# Substitutions in a helical minibinder against an RNase III domain-containing protein

Target, an RNase III domain-containing protein from the TACK group (possibly a single domain of it): MVDYSSLSSVLMDKGLAELGDSLVNFLYSAAKSRVLGKFCGERVSNKVLAEALRRAGLRAELPRRVDVHVRGDAAEALIAYAWVSNLLRIDEAIDFLASHLERRLGEGEFEASIIAFSELLKLIWERFK

Starting binder, 88 residues: DDDDLDEVVDAVIDIFTGALDGVREILVNGDNNDDVRRKVKRFLSSIVRLRNILGDDDDDDDLRAWLAWAAQQLQKILNVVRRRRDDD

Structure prediction before any mutation:
């Protein structure tokens, strides 16, 4: 396990981002499936994750002039870190995302997913501190 | 029944959650690649048992697609875990 001494080192960790890519896709698909009561498998876009990161206030923790892929990767890395560090359980993450999706999914999935992930990132950041 | 489908969704998610919890333990505790393989095998066996209990009909294309998608995500996570262990 890599020793992480700062939020910035977690957000820029490519190994965590790689792990987080698949983890985030599973978490979202599971949460959406529970809300809709039917099986839904989906990839979460970098646009959703980058915007969620920005709304959570975490964009300021990244270098300037990084693109949407780096920002999306940072969100994935933080979620992966929380999982491997036991700051966030899988069942907890699914329930948290589902509760936020249930409120807004019918009004537009893009915005609903941004809000759900932004709130998840805020939760993780609070636990990181 | 719609209520039955909700229960199947929850059961499948619970099985995958358990598999991911096992993978996390391998990553954190440094289990070897054989332990990862055994845990994945147990997970796949659980999926087969669940499918057999709940039946299989012509309208289960969504379930089949979801299982393939979820298994793909699990396999990608396992590949990352194997690479990190091999680099040690």

The site lay mainly on the target's helices, which presented the nonpolar side chains of L19, F26, A30, W83, V84 and I90, with the charged E18 and R34 alongside. An adjoining target loop, G37 to R43, contributed the aromatic ring of F39. All structures and outcomes described here were computed, and none has been tested in the laboratory.

The starting binder engaged this surface with its first and third helices. On helix 1, L5, V8, V9 and V12 gathered around target F39, F16 met target F26, and L20, R24 and L27 reached the patch around target W83 and V84. Binder D10 and D14 formed salt bridges with target R34. On helix 3, L63, W66 and W69 lay along the target loop, I77 and V80 rested against target L19, and R83 paired with target E18.

Each variant was built on, and compared with, the best design up to that point, called the template.

## L63A

The L63A variant came out ahead of the starting design in the prediction. Binder L63, on helix 3, had packed against target F39, and alanine kept that contact with only a methyl group. Nearby, binder W66 lost its hydrogen bond to target S33.

Since several binder side chains surrounded F39, a smaller one here may have let the ring settle more comfortably among them. The lost hydrogen bond was evidently affordable. L63A was carried forward into the template.

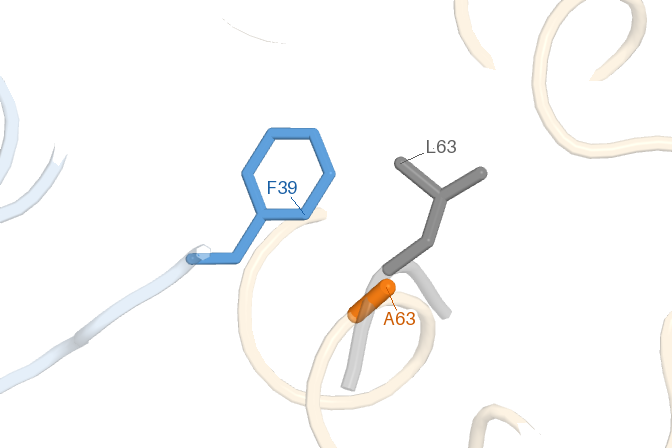
Binder substitution L63A beside target F39, with the old side chain in gray, the new one in orange and the target in blue. Dashes in these pictures mark polar contacts in a single prediction; a bond that most other predictions lack is treated as absent in the text.

## Q73N

With Q73N, the design fell behind the template in the prediction. The binder's glutamine, on helix 3, had only grazed target S22 and N25, whereas asparagine packed against S22. Asparagine carries the same amide on a shorter side chain and is generally less favorable in helices, but the contacts themselves did not explain the setback. Q73 was retained.

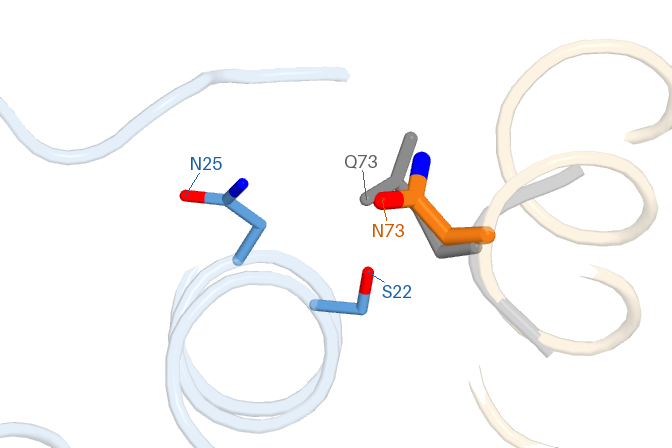
Binder substitution Q73N with target S22 and N25.

## D62Q

D62Q left the prediction about where it had been. Binder D62, on helix 3, made no lasting contact with the target, while the longer, neutral glutamine formed a hydrogen bond to the backbone of target F39. A hydrogen bond at the edge of an interface competes with water, which may be why this one brought no advantage. The template was unchanged.

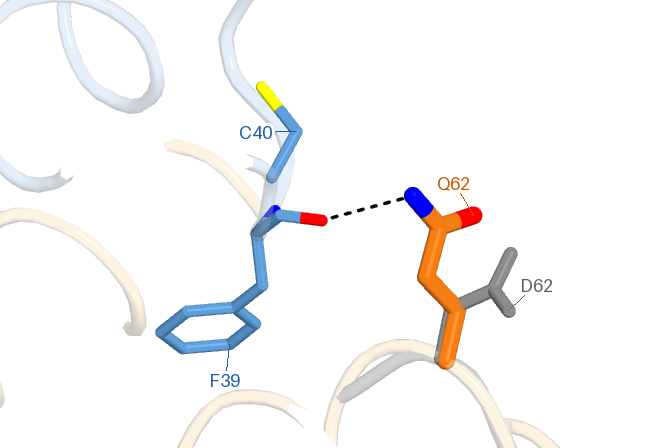
Binder substitution D62Q near target F39 and C40.

## L27R

The L27R variant came out far behind in the prediction. Binder L27, on helix 1, had rested against target V84, a pairing of two nonpolar side chains. With arginine, the binder could no longer be placed on the target with confidence, so no new contacts could be described.

A long, charged side chain was probably a poor match for this hydrophobic patch, although a disturbance of the binder's own fold was also possible. Leucine stayed.

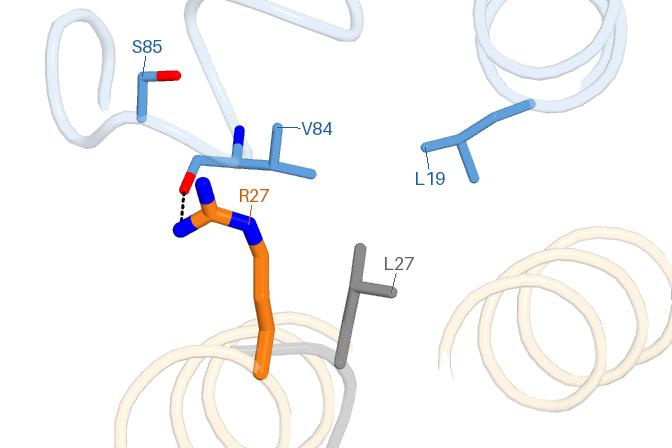
Binder substitution L27R with target L19, V84 and S85.

## D59E

Substituting D59E produced a variant level with the template in the prediction. The position lay in the binder's acidic loop ahead of helix 3, and neither aspartate nor glutamate made steady contact with the target. Lengthening the side chain while keeping its charge gave the interface nothing new, and the substitution was not kept.

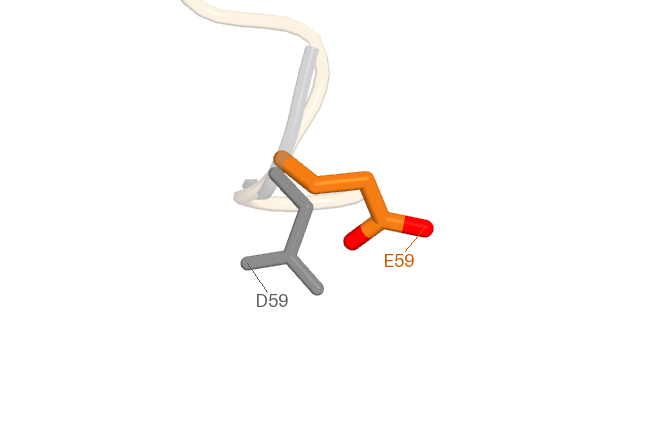
Binder substitution D59E, with no target residue near enough to be drawn.

## V80I

V80I came out neither ahead nor behind in the prediction. Binder V80, toward the end of helix 3, packed against target E18 and L19, and isoleucine touched the same residues. Both side chains are branched and nonpolar, and the site apparently had room for the extra carbon without rewarding it. The template kept valine.

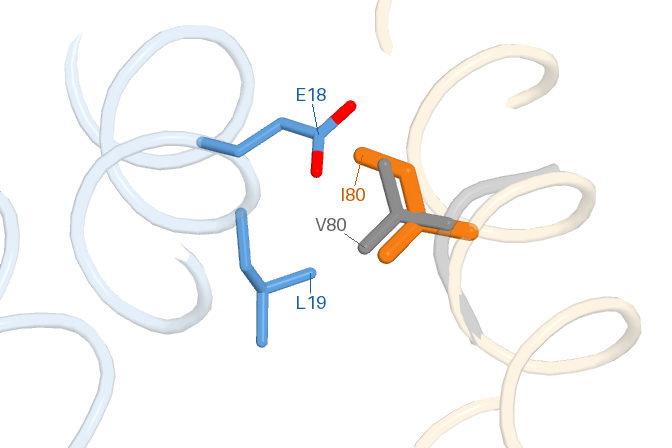
Binder substitution V80I against target E18 and L19.

## F43H/L67I

Together, F43H/L67I moved the design ahead of the template in the prediction. Neither binder position, 43 on helix 2 or 67 on helix 3, made steady contact with the target before or after. The differences appeared on helix 1 instead. Binder I13 gained contact with target I94, and binder V23 with target W83. Meanwhile, binder V9 lost contact with target S33 and K38, and binder V12 with target F39.

This pattern suggested that altered packing within the binder had shifted helix 1 toward the target's hydrophobic helical surface. Because the substitutions were made together, neither could be credited alone. Both entered the template, joining L63A.

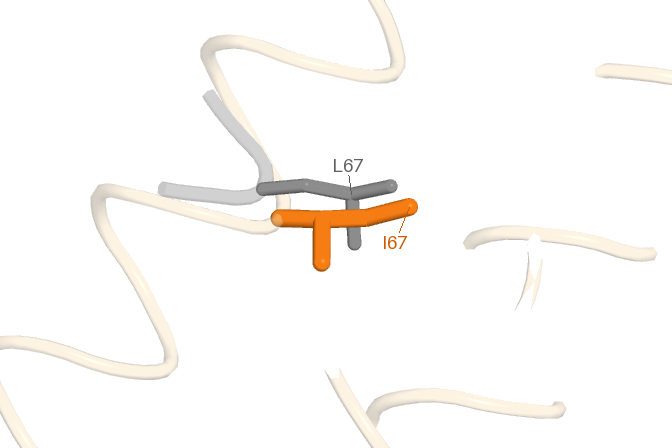
Binder substitution L67I from the F43H/L67I variant, with no target residue within drawing range.

## F16Y

The prediction put F16Y behind the template. Binder F16, in the middle of helix 1, packed against target F26, and tyrosine preserved that pairing of aromatic rings. The chemical difference was a hydroxyl group, for which no hydrogen bond to the target appeared. Placing a polar group in a nonpolar contact without a partner likely carried a cost, and phenylalanine was kept.

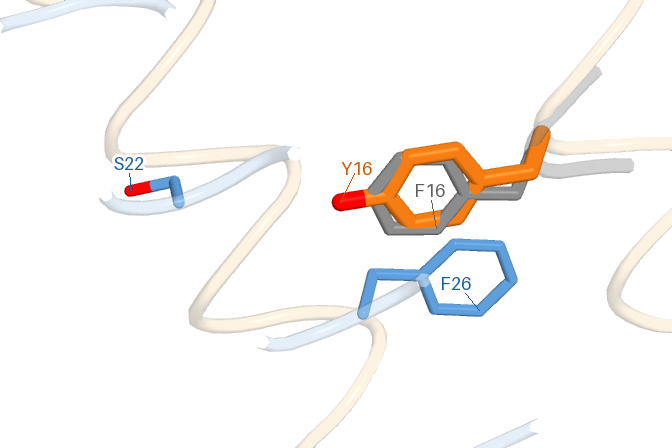
Binder substitution F16Y with target S22 and F26.

## V8R/W69I

The V8R/W69I variant finished roughly even with the template in the prediction. On helix 1 of the binder, arginine still packed against target F39 as valine had, presumably through the nonpolar part of its side chain. On helix 3, W69 had covered target N25, G41 and E42, whereas the smaller isoleucine made no steady contact.

Helix 1 also returned to its earlier contacts. Binder V9 regained target S33 and K38, and binder V12 regained target F39, while binder I13 and V23 lost target I94 and W83, respectively. The tryptophan's contacts were thus dispensable in this combination, though one substitution could have offset the other. Neither was adopted.

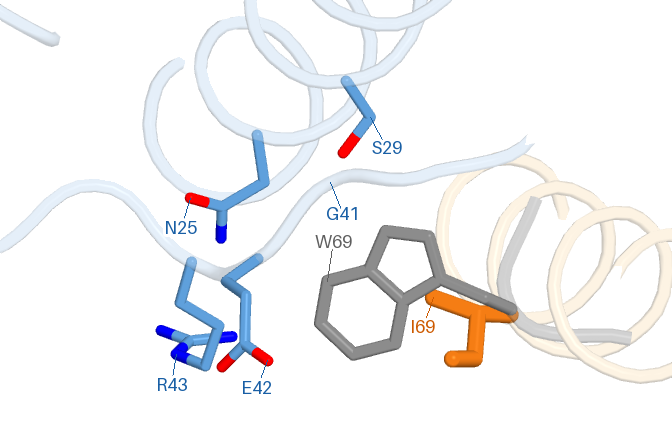
Binder substitution W69I from the V8R/W69I variant, with target N25, S29, G41, E42 and R43.

## I13V

I13V came out ahead in the prediction. Binder I13, on helix 1, had packed against target A30 and I94, and valine, one carbon smaller, kept only the I94 contact. The smaller side chain may have fitted more easily between the helices while still offering a nonpolar surface to I94. As with L63A, reducing an interface side chain was favorable, and I13V was added to the template.

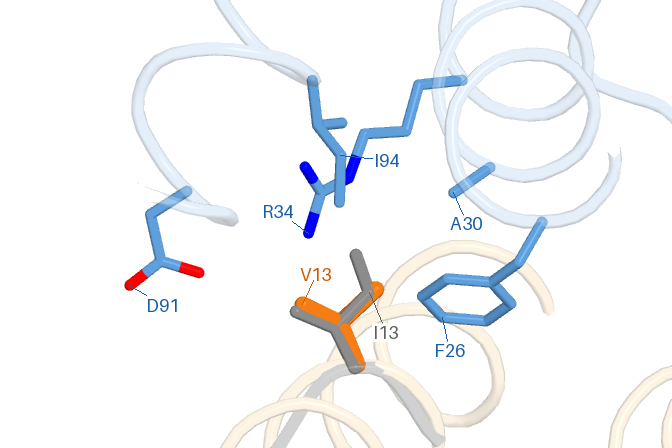
Binder substitution I13V among target F26, A30, R34, D91 and I94.

## L5E

Introducing L5E set the design behind the template in the prediction. Binder L5, near the start of helix 1, had packed against target G37, K38 and F39. Glutamate touched only K38 and formed no salt bridge with it, despite their opposite charges.

Further along the helix, binder V9 picked up target S33 and K38, and binder V12 switched from target F26 to F39. Binder V13 lost target I94, and binder R24 lost a hydrogen bond to target N86. Leucine's nonpolar cover of the loop probably helped to hold the whole helix in position, and it was retained.

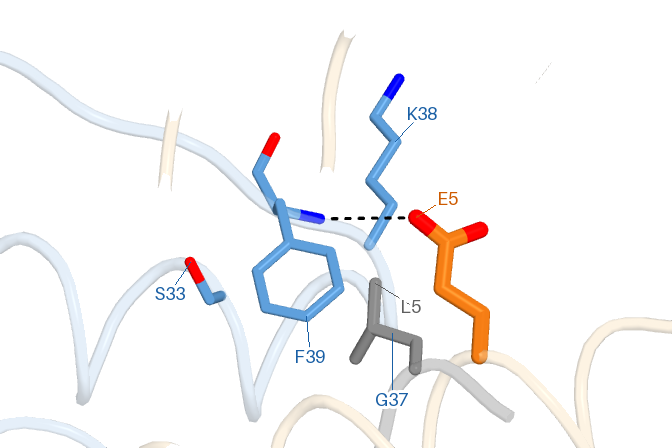
Binder substitution L5E with target S33, G37, K38 and F39.

## Q73N on the updated template

On the template that now included F43H/L67I and I13V, Q73N came out about level in the prediction. Asparagine again packed against target S22, where the binder's glutamine had only brushed S22 and N25. This time, binder W66 also recovered its hydrogen bond to target S33.

The same local change had been unfavorable earlier, so its effect seemed to depend on the surrounding design. It helped in neither setting, and Q73 remained.

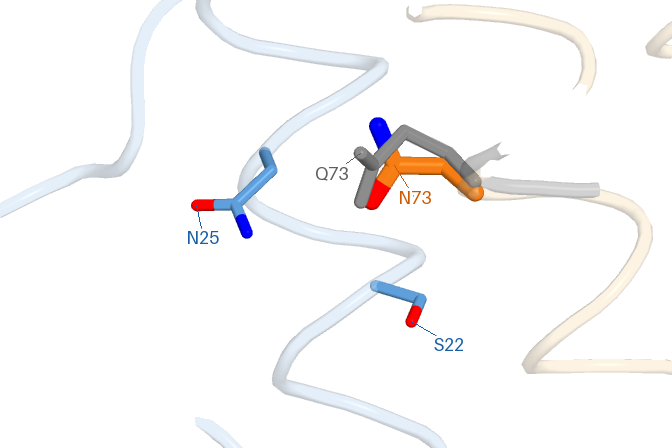
Binder substitution Q73N on the updated template, with target S22 and N25.

## F16D

With F16D, the variant dropped far behind the template in the prediction. Aspartate still touched target F26, but it put a small, charged group where the binder's aromatic ring had been. Binder V12 lost contact with target F26, and binder T17 with target I90. New contacts on helix 3, from D62 to target F39 and a hydrogen bond from W66 to target S33, did not compensate.

Taken with F16Y, this suggested that the surface around F26 disfavored polar groups, a charge more so than a hydroxyl. F16 stayed in the template.

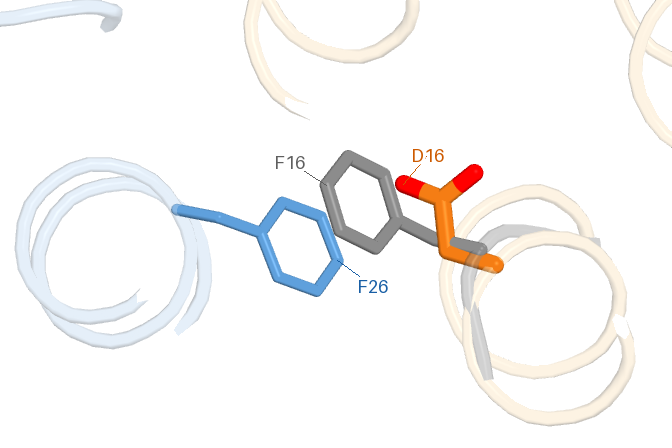
Binder substitution F16D opposite target F26.

## D62Q on the updated template

D62Q again made no appreciable difference in the prediction. Aspartate and glutamine both merely skimmed target F39, and the backbone hydrogen bond seen earlier did not form. With or without that bond, this peripheral binder position seemed indifferent to the choice between the two residues. D62 was kept.

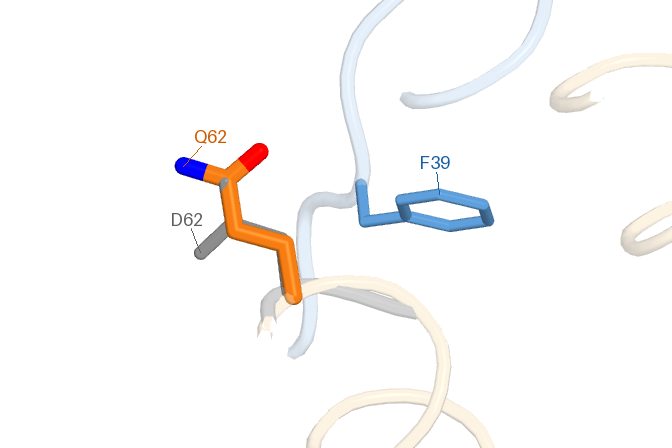
Binder substitution D62Q on the updated template, near target F39.

## W66F

The W66F variant kept pace with the template in the prediction. Binder W66, on helix 3, had packed against target F39 and C40 and formed a hydrogen bond to the C40 backbone. Phenylalanine, lacking the indole NH, lost that bond but kept the packing and also reached target S29. Binder D62 came into contact with target F39 as well.

Aromatic packing therefore appeared sufficient here, although the new contacts may have made up for the lost bond. The template retained tryptophan.

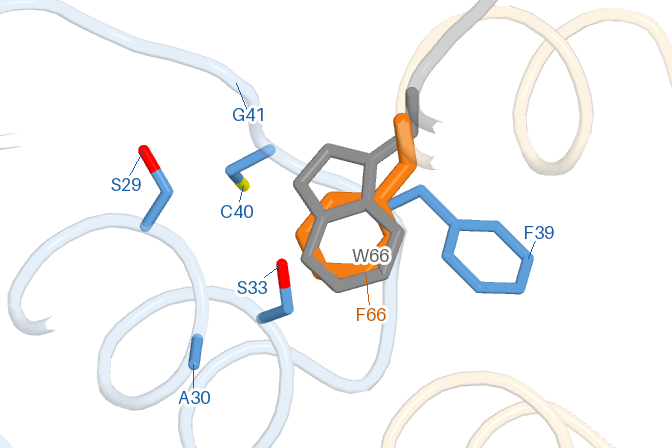
Binder substitution W66F with target S29, S33, F39 and C40 among the surrounding residues.

## D10N

For D10N, the prediction was essentially a tie with the template. Binder D10, on helix 1, had formed a salt bridge with target R34, and the neutral asparagine made a hydrogen bond to the same residue. A polar partner seemed to serve this arginine about as well as a charged one. The substitution was not carried forward.

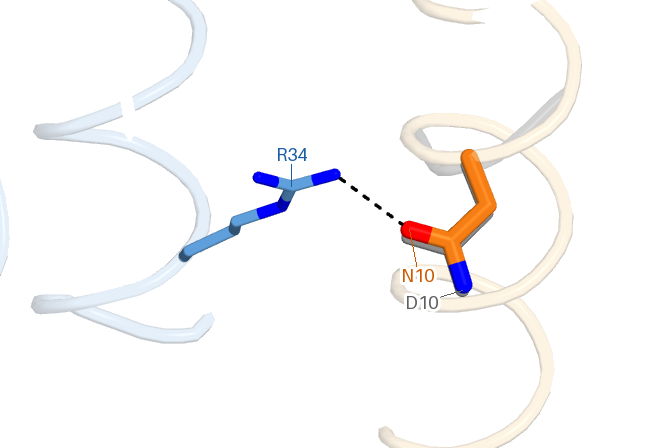
Binder substitution D10N beside target R34.

## The best design

The best design carried I13V/F43H/L63A/L67I. It came out far ahead of the starting binder in the prediction, and its interface was modelled with confidence.

Its sequence: DDDDLDEVVDAVVDIFTGALDGVREILVNGDNNDDVRRKVKRHLSSIVRLRNILGDDDDDDDARAWIAWAAQQLQKILNVVRRRRDDD

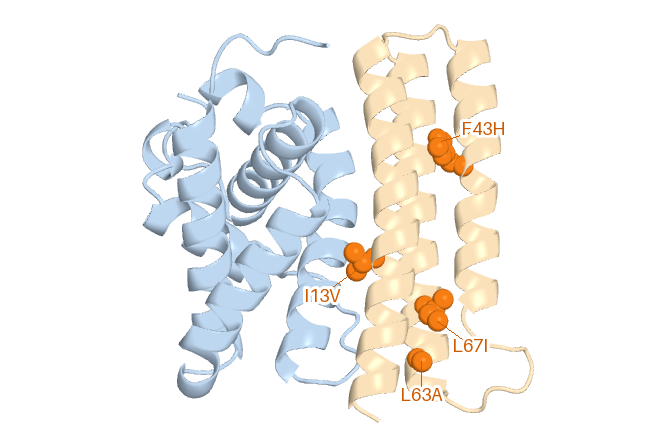
The whole final complex, with the target in pale blue, the binder in pale orange and the side chains that differ from the start as orange spheres.

## What the predictions favor at this site

The predictions favored nonpolar side chains of suitable size along binder helix 1. Phenylalanine at 16 suited target F26, and leucine at 5 suited the target loop around F39. Leucine at 27 was strongly preferred to arginine, even though it was not among the final contacts. Smaller residues did better at two positions: valine at 13 against target I94, and alanine at 63 against target F39. The binder's H43 and I67, favored as a pair, showed that positions away from the interface could also matter.

Other contacts were more tolerant. Binder position 66 accepted tryptophan or phenylalanine against the target loop, position 80 valine or isoleucine against target L19, and position 10 aspartate or asparagine against target R34. Binder L20, V23 and R24 around target W83, I77 against target S22 and L23, and the salt bridge from R83 to target E18 also carried the final interface but were never varied. Nor was binder K76, which sat close to the like charge of target R43.

Overall, the predictions favored a closely fitted hydrophobic face across target F26, F39 and W83, and gave little reward for an added hydrogen bond at the rim. The substitutions to avoid were those placing a charge at binder position 5, 16 or 27, or even a hydroxyl on the ring facing target F26.